Mutating a minibinder against a VWFA domain-containing protein

The target is a VWFA domain-containing protein, possibly a single domain of it.

Target sequence: MPNPNRRHITVILDRSGSMDRIKDDAEGGLKAFLAAQHGHPAETLISLYQFDHRYDVVYEYRPLTDLPDFTLLPAGKTALLDAIGTTLTRMQDHLEAMPDGERPSEIIVVILTDGHENASTRWRSRTAIRHLIEEQTRHGWTFHYLDATPDAFTNAAHLGIRPDTTLRFSTDRTAEALARLGRVTSHGEQGFTDDDRDATSH

Starting binder sequence: GPFAEVDILGLRVVFFVDDEPDPRGLRFAELLFYKPGGRIFERNVDVESDTPAEIRAELVERARPIAREIQEQLAAERAQ

Modelled complex:
Amino acid sequence: MPNPNRRHITVILDRSGSMDRIKDDAEGGLKAFLAAQHGHPAETLISLYQFDHRYDVVYEYRPLTDLPDFTLLPAGKTALLDAIGTTLTRMQDHLEAMPDGERPSEIIVVILTDGHENASTRWRSRTAIRHLIEEQTRHGWTFHYLDATPDAFTNAAHLGIRPDTTLRFSTDRTAEALARLGRVTSHGEQGFTDDDRDATSH
Amino acid sequence: GPFAEVDILGLRVVFFVDDEPDPRGLRFAELLFYKPGGRIFERNVDVESDTPAEIRAELVERARPIAREIQEQLAAERAQ
């Protein structure tokens, strides 16, 4: 039985070279987003992964009160499909290893990117990733997709992510996008509103 | 959607196959093996066959030893 007072937020953070133009706002905004989770009544565990053409575990399943600091140092290409596939399969391995009464009842995955897939070598089928995301969505997982490109909603749809949990943002509105995500996730809201979408993009 | 979905040795296996062959005449295929309980094992292969029926048969034959390996791993975990 999942624990109704525990939730897990996983962040898959793009660190490809194009992220350099928003790195300070993305870094600061993400830290503020994590701090905002103190407003939620459940115990929140955080996992943070960064990817370019490589994949790094920054930390996993850390209590919100004990998060290490991190730095975003953008470089490299964008292996988005590999990052998603690797993260979701790791999460399933971890969930199965947890005692039944310690599993989180709410699982939230945040993907923050400003680029298009161009470097994946293992998870090369976008259709396979879409299937995986749709399977986990049917099992109650929530995917929030934040994308700085004009194609954000098309990209989300190709990944099987709902439009109401997708947010396109202009690069000068990066911190606002992460603040809106913080509200949605800390207040238990279903998704982004039209006001959120208007506030984050031109 | 998936190219096909089959049960092999107690695992649900979902196949994804590129529509077009590469310059070598091979199609990339991605295989997802679902264990009851949610664990997911991923493998990919290049397939030589060209028709859907032949591709499916080739994938089933390629997937069988992988499914056996996965089941052996799961049995070893249960013995701990």

All structures and binding effects described here are computed rather than measured.

The first variant carries F28H, in binder strand 3, where phenylalanine rests against target R124. Its affinity is estimated to be close to that of the starting binder, which remains the working design. Histidine keeps the R124 contact, suggesting that either flat ring can lie against the arginine.

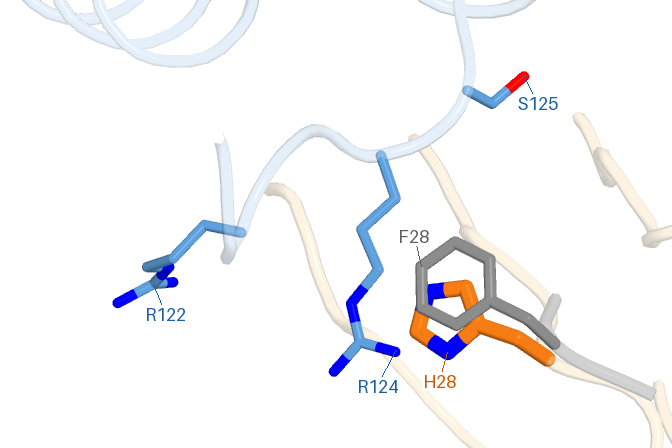
F28H near target R122, R124 and S125, with the old side chain gray, the new one orange and target residues blue. Each close-up shows one of several predicted models, with close polar atoms joined by dashes; the text counts only contacts that most of the models share.

F28L/R39N/E42M changes the same ring and two strand 4 residues: R39, salt-bridged to target D93 and E96, and E42, salt-bridged to target R122. This variant is predicted to perform far worse than the working design. No reliable bound structure emerges, so lost charge pairing is only a possible cause.

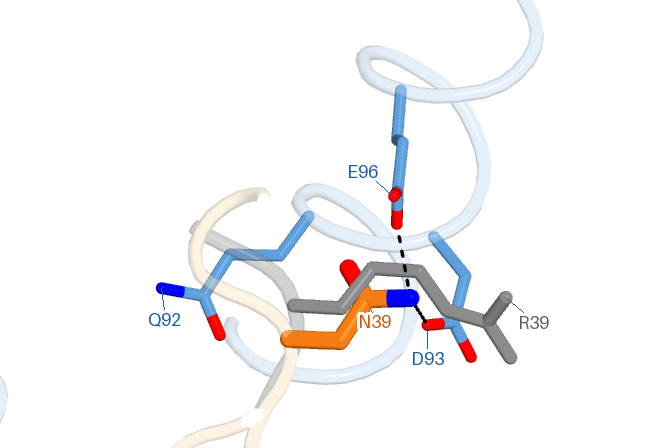
R39N with target Q92, D93 and E96.

In F16Y/E42A/N44L, the original F16 on strand 2 covers target helix residues T127, A128 and H131, while E42 pairs with target R122 and N44 hydrogen-bonds to that arginine's backbone. The variant is dropped, with far weaker predicted binding. Its placement is uncertain, though neither alanine nor leucine could supply the polar contacts with R122.

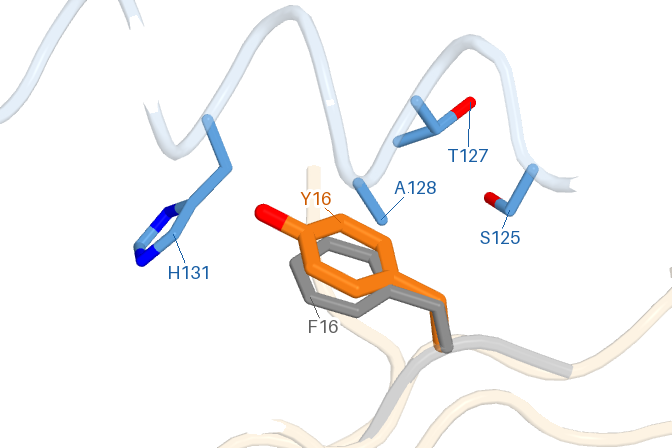
F16Y, laid onto the earlier design's pose, with target S125, T127, A128 and H131.

Y34I replaces a strand 3 tyrosine that leans on target H131 and hydrogen-bonds to it. According to the structural model, the mutation greatly decreases binding. Isoleucine only grazes target E135, and binder K35 loses its salt bridge to target E96. The short, branched side chain probably lacks the reach and polar tip this position needs.

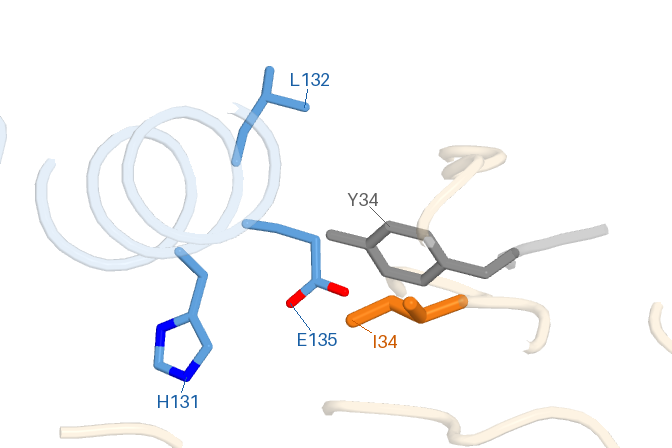
Y34I with target H131, L132 and E135.

F16V/G37H/R39Q alters the ring on the target helix, a loop glycine that brushes target E96, and the arginine paired with target D93 and E96. The predicted effect is a large reduction in binding. The complex cannot be modelled confidently, so the smaller side chain, the stiffer loop and the lost charge all remain candidate explanations.

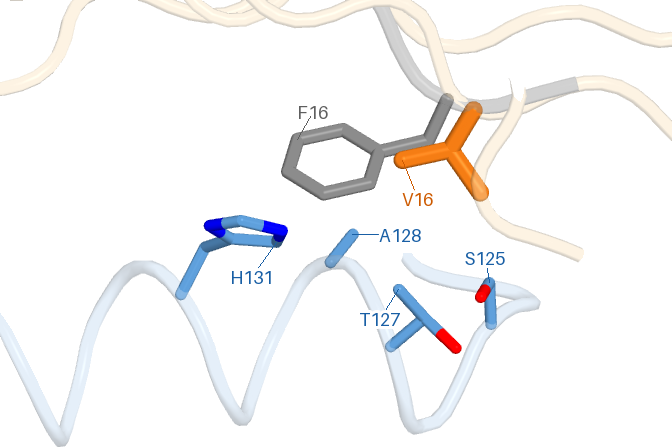
F16V with target S125, T127, A128 and H131.

Next is E30W/K35Y/N44W. On strand 3, E30 hydrogen-bonds to the target backbone at R124 and S125, and K35 pairs with target E96; N44 holds the backbone of target R122. The computed verdict is a large loss. No dependable arrangement is found, perhaps because two tryptophans crowd the target loop.

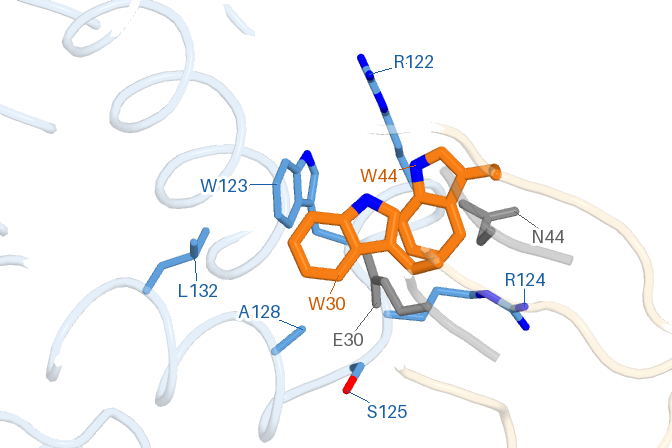
E30W and N44W with target R122, W123, R124, S125, A128 and L132.

F16L/E30V/Y34K replaces both rings touching target H131 and the glutamate bonded to the target loop's backbone. Affinity is estimated to be far lower than that of the working design. L16 keeps the helix contacts, but V30 touches only target A128. K34 bonds to H131 and pairs with target E135, which loses its bridge to binder R12. Lost aromatic packing or competition for E135 may contribute.

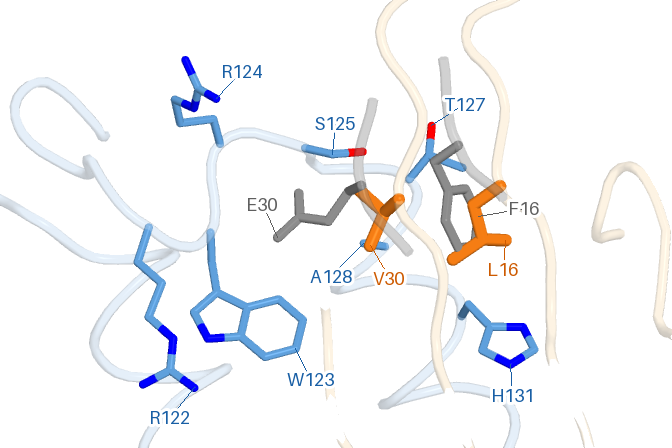
E30V and F16L with target R122 to S125, T127, A128 and H131.

F28W/E30Y/L32F runs along strand 3, where F28 meets target R124 and both E30 and L32 meet target W123. The variant is predicted to perform far worse. The binder shifts: W28 only skims the loop, Y30 keeps one backbone bond, F32 moves to target A128 and H131, and R39 loses its bridge to target D93. Together, three larger side chains may be too bulky for this face.

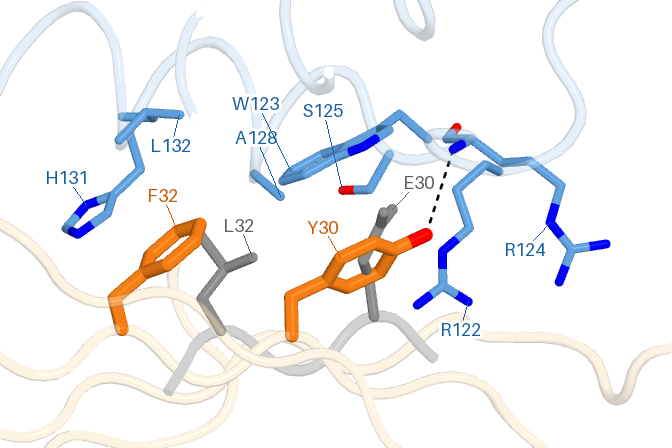
E30Y and L32F with target R122 to S125, A128, H131 and L132.

F3L/F16I/E42Q combines a strand 1 position lacking steady target contact with the helix-covering F16 and the salt-bridging E42. Predicted binding shows no real gain or loss, and the working design stays. I16 touches the same three helix residues, while Q42 bonds to the backbone of target R122 and still rests on W123. Neither the ring at 16 nor the charge at 42 seems essential, although the mutations could offset one another.

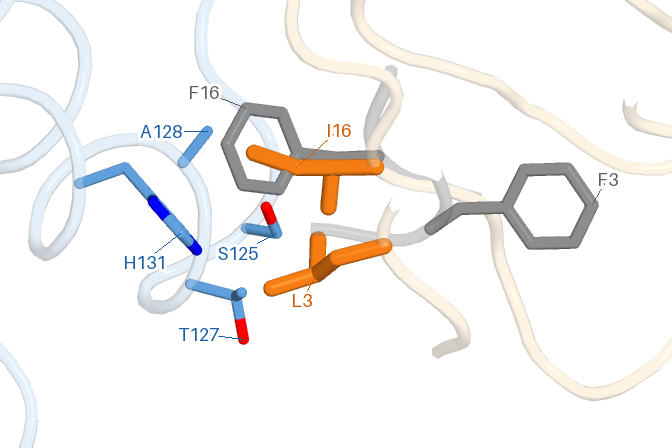
F16I and F3L, with target S125, T127, A128 and H131.

E30I/G37R/E42Y changes the glutamate bonded to the target loop's backbone, the glycine beside target E96 and the glutamate paired with target R122. According to the model, it increases binding, and it becomes the working design. I30 makes no steady contact, R37 forms a backbone hydrogen bond with target Q92, and Y42 lies on target W123 while bonding to the backbone of R124. The binder also shifts, bringing its loop residue D19 onto target S125 and R126. The gain may come from this repositioning as a whole.

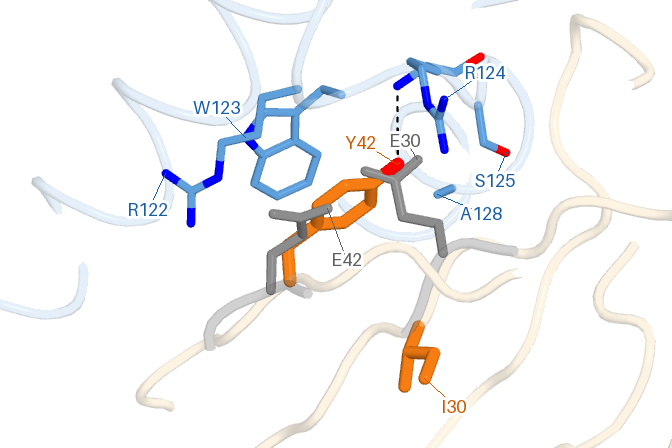
E42Y and E30I with target R122, W123, R124, S125 and A128.

F16L/R37E/R39I replaces the helix-covering ring and two arginines, R37 at target Q92 and R39 at target D93 and E96. Its expected effect is to reduce binding sharply. In a shifted complex, L16 loses target T127, E37 has no steady partner and I39 scarcely reaches Q92. Removing two positive charges and adding a negative one probably suits this acidic patch poorly.

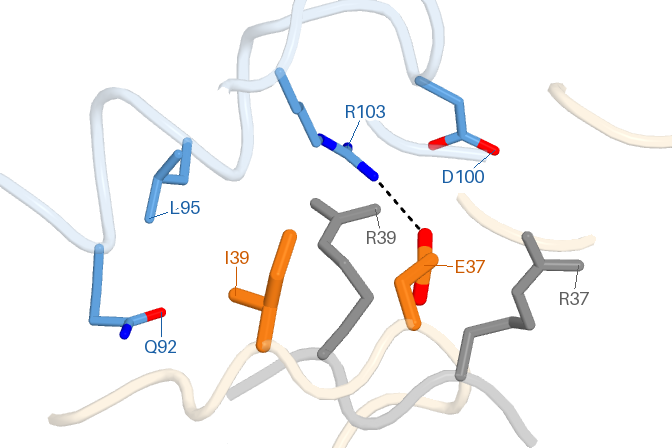
R39I and R37E, with the old binder laid onto the new pose, near target Q92, L95, D100 and R103.

R37G/Y42A/N44Q alters three hydrogen-bonding residues, whose target partners are Q92, R124 and R122 respectively. The predicted verdict is a large loss. The binder moves, G37 has no lasting contact, A42 touches target W123 without a hydrogen bond, and Q44 only brushes target T121 and R122. Losing both strand 4 bonds to the loop backbone is a plausible cause.

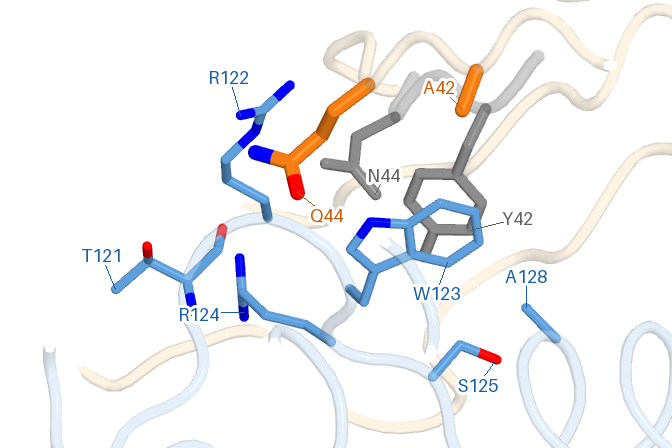
Y42A and N44Q with target T121 to S125 and A128.

A29K lengthens a strand 3 residue in slight contact with target S125 and A128. Estimated affinity is close to that of the working design, which is retained. Lysine reaches target W123 and A128 and bonds to the backbone of R122, but binder Y42 loses its bond to target R124. These changes may cancel.

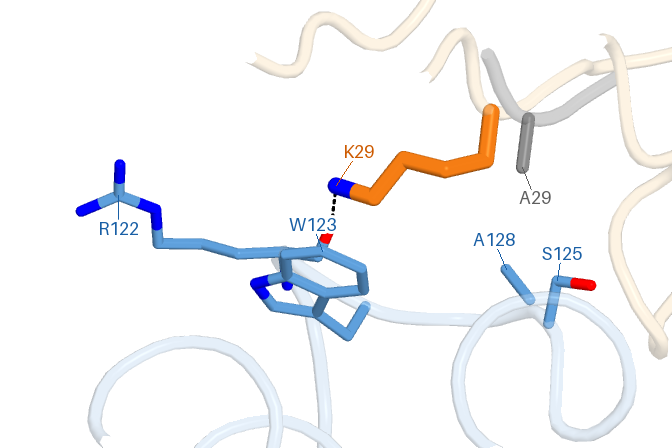
A29K with target R122, W123, S125 and A128.

D19E extends the loop aspartate that nestles against target R124, S125 and R126, making hydrogen bonds to their backbone and a salt bridge with R126. The variant is predicted to perform far worse. Glutamate touches R126 and bonds to target T127, but the earlier bonds disappear. With charge unchanged, the likely problem is that one extra methylene misplaces the carboxylate.

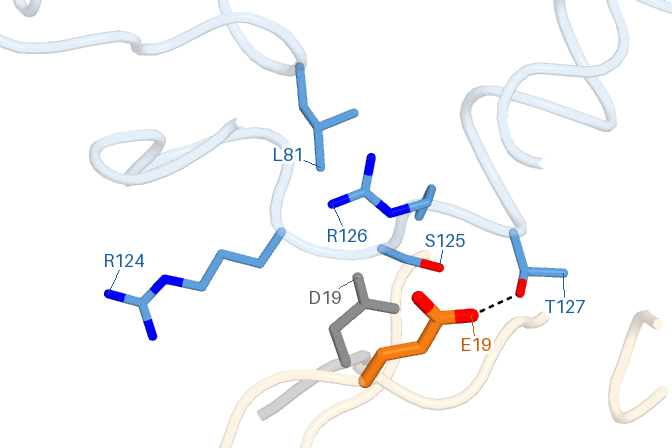
D19E with target L81, R124, S125, R126 and T127.

R12W replaces the strand 2 arginine salt-bridged to target E135. The variant is set aside, as predicted binding is weaker. Tryptophan finds no stable contact, suggesting that its nonpolar surface cannot make up for the lost charge pair.

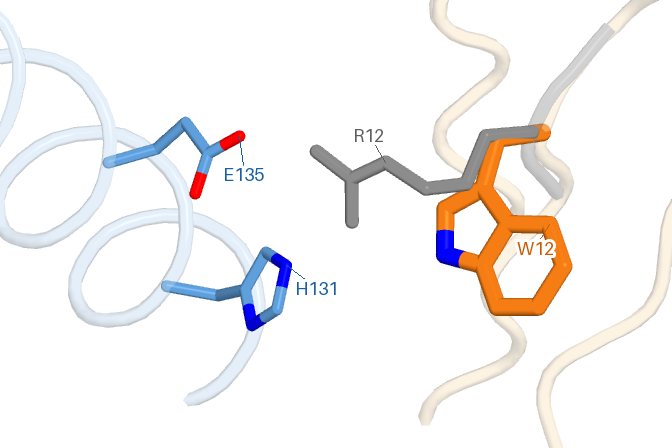
R12W with target H131 and E135.

N44H changes the asparagine that bonds to the backbone of target R122 and touches R124. In the model, binding is essentially unaffected, and the mutation is not carried forward. Histidine loses the R124 contact but preserves the hydrogen bond, probably this position's main job.

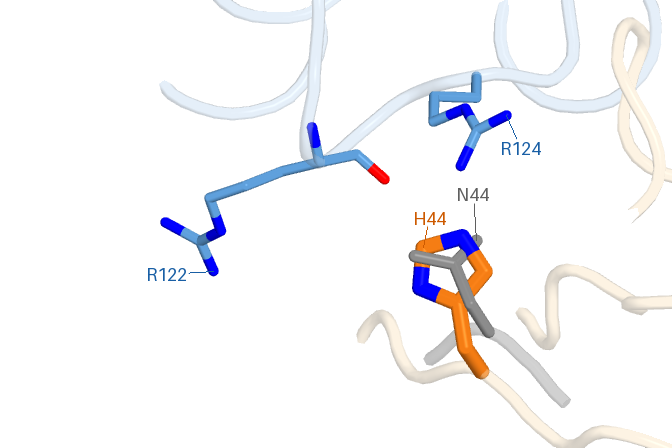
N44H with target R122 and R124.

Y42Q replaces the tyrosine lying on target W123 and bonded to the backbone of R124. Its predicted effect is to improve binding, and it becomes the working design. Glutamine still meets W123 and now bonds to both the backbone and side chain of target R122, while binder R39 gains a backbone hydrogen bond with target E96. A flexible amide that both donates and accepts hydrogen bonds seems to suit this loop better.

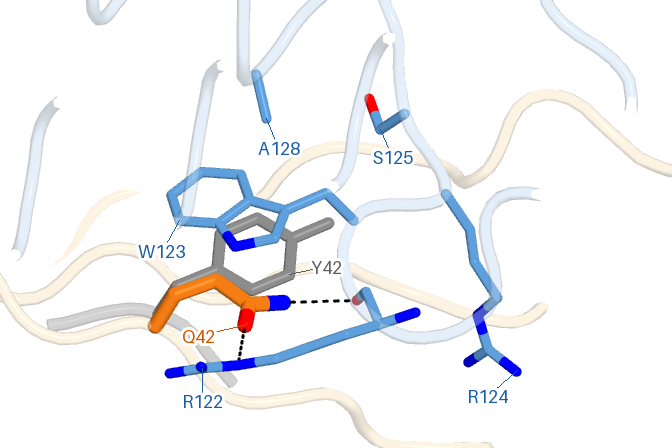
Y42Q with target R122, W123, R124, S125 and A128.

F28H/I30T/R37G changes two strand 3 residues currently without steady contacts, along with R37, which bonds to target Q92 and H139. The computed verdict is a gain, and the variant is kept. H28 meets target R124, T30 meets target A128, and G37 grazes target E96. As the binder shifts, D19 loses its backbone bond to R124, but L32 settles on target W123 and L132, and Y34 bonds to target H131. Closer seating of strand 3 may explain the gain, though no single mutation can be credited.

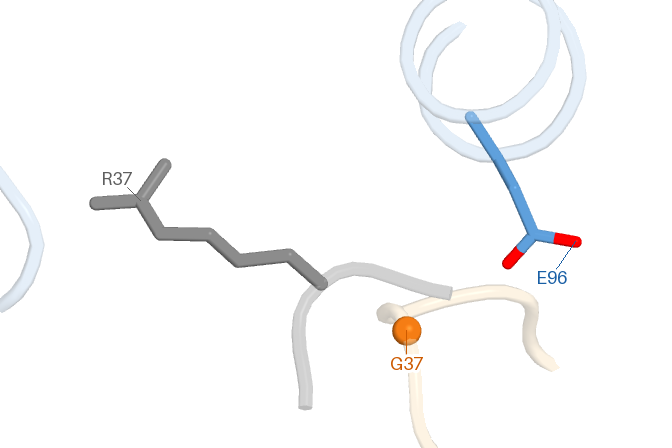
R37G, with the old binder laid onto the new pose, near target E96.

This last variant is the best overall, with a confidently modelled interface and far better predicted binding than the start. Its net mutations are F28H/E30T/E42Q.

Final binder sequence: GPFAEVDILGLRVVFFVDDEPDPRGLRHATLLFYKPGGRIFQRNVDVESDTPAEIRAELVERARPIAREIQEQLAAERAQ

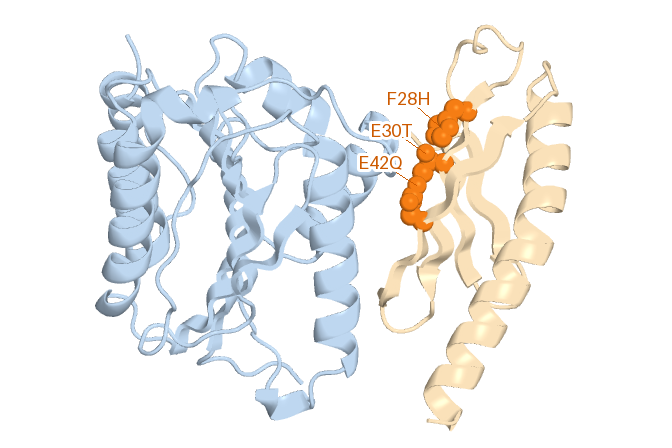
The final complex, with the target pale blue, the binder pale orange and side chains that differ from the start as orange spheres.

Against this target, the predictions favor a binder sheet spanning the target's helices and its R122 to S125 loop. The helix bearing H131 calls for a sizeable hydrophobic residue at binder position 16, tyrosine at 34 to hydrogen-bond with target H131 and E135, and arginine at 12 to pair with E135. Binder L32 and I40 provide nonpolar contact with target W123, L132 and T89, while positive K35 and R39 complement target D93 and E96. At the loop, the favored binder residues are glutamine at 42 and a hydrogen-bonding asparagine or histidine at 44, accompanied by a modest ring at 28 and a small threonine at 30.

The predictions disfavor isoleucine at 34, tryptophan at 12, and lengthening D19 when it engages the target loop. Evidence from combined mutations, which is less direct, also argues against crowding strand 3 with large aromatics, removing positive charge opposite the acidic patch, and giving up the hydrogen bonds at 42 and 44 together.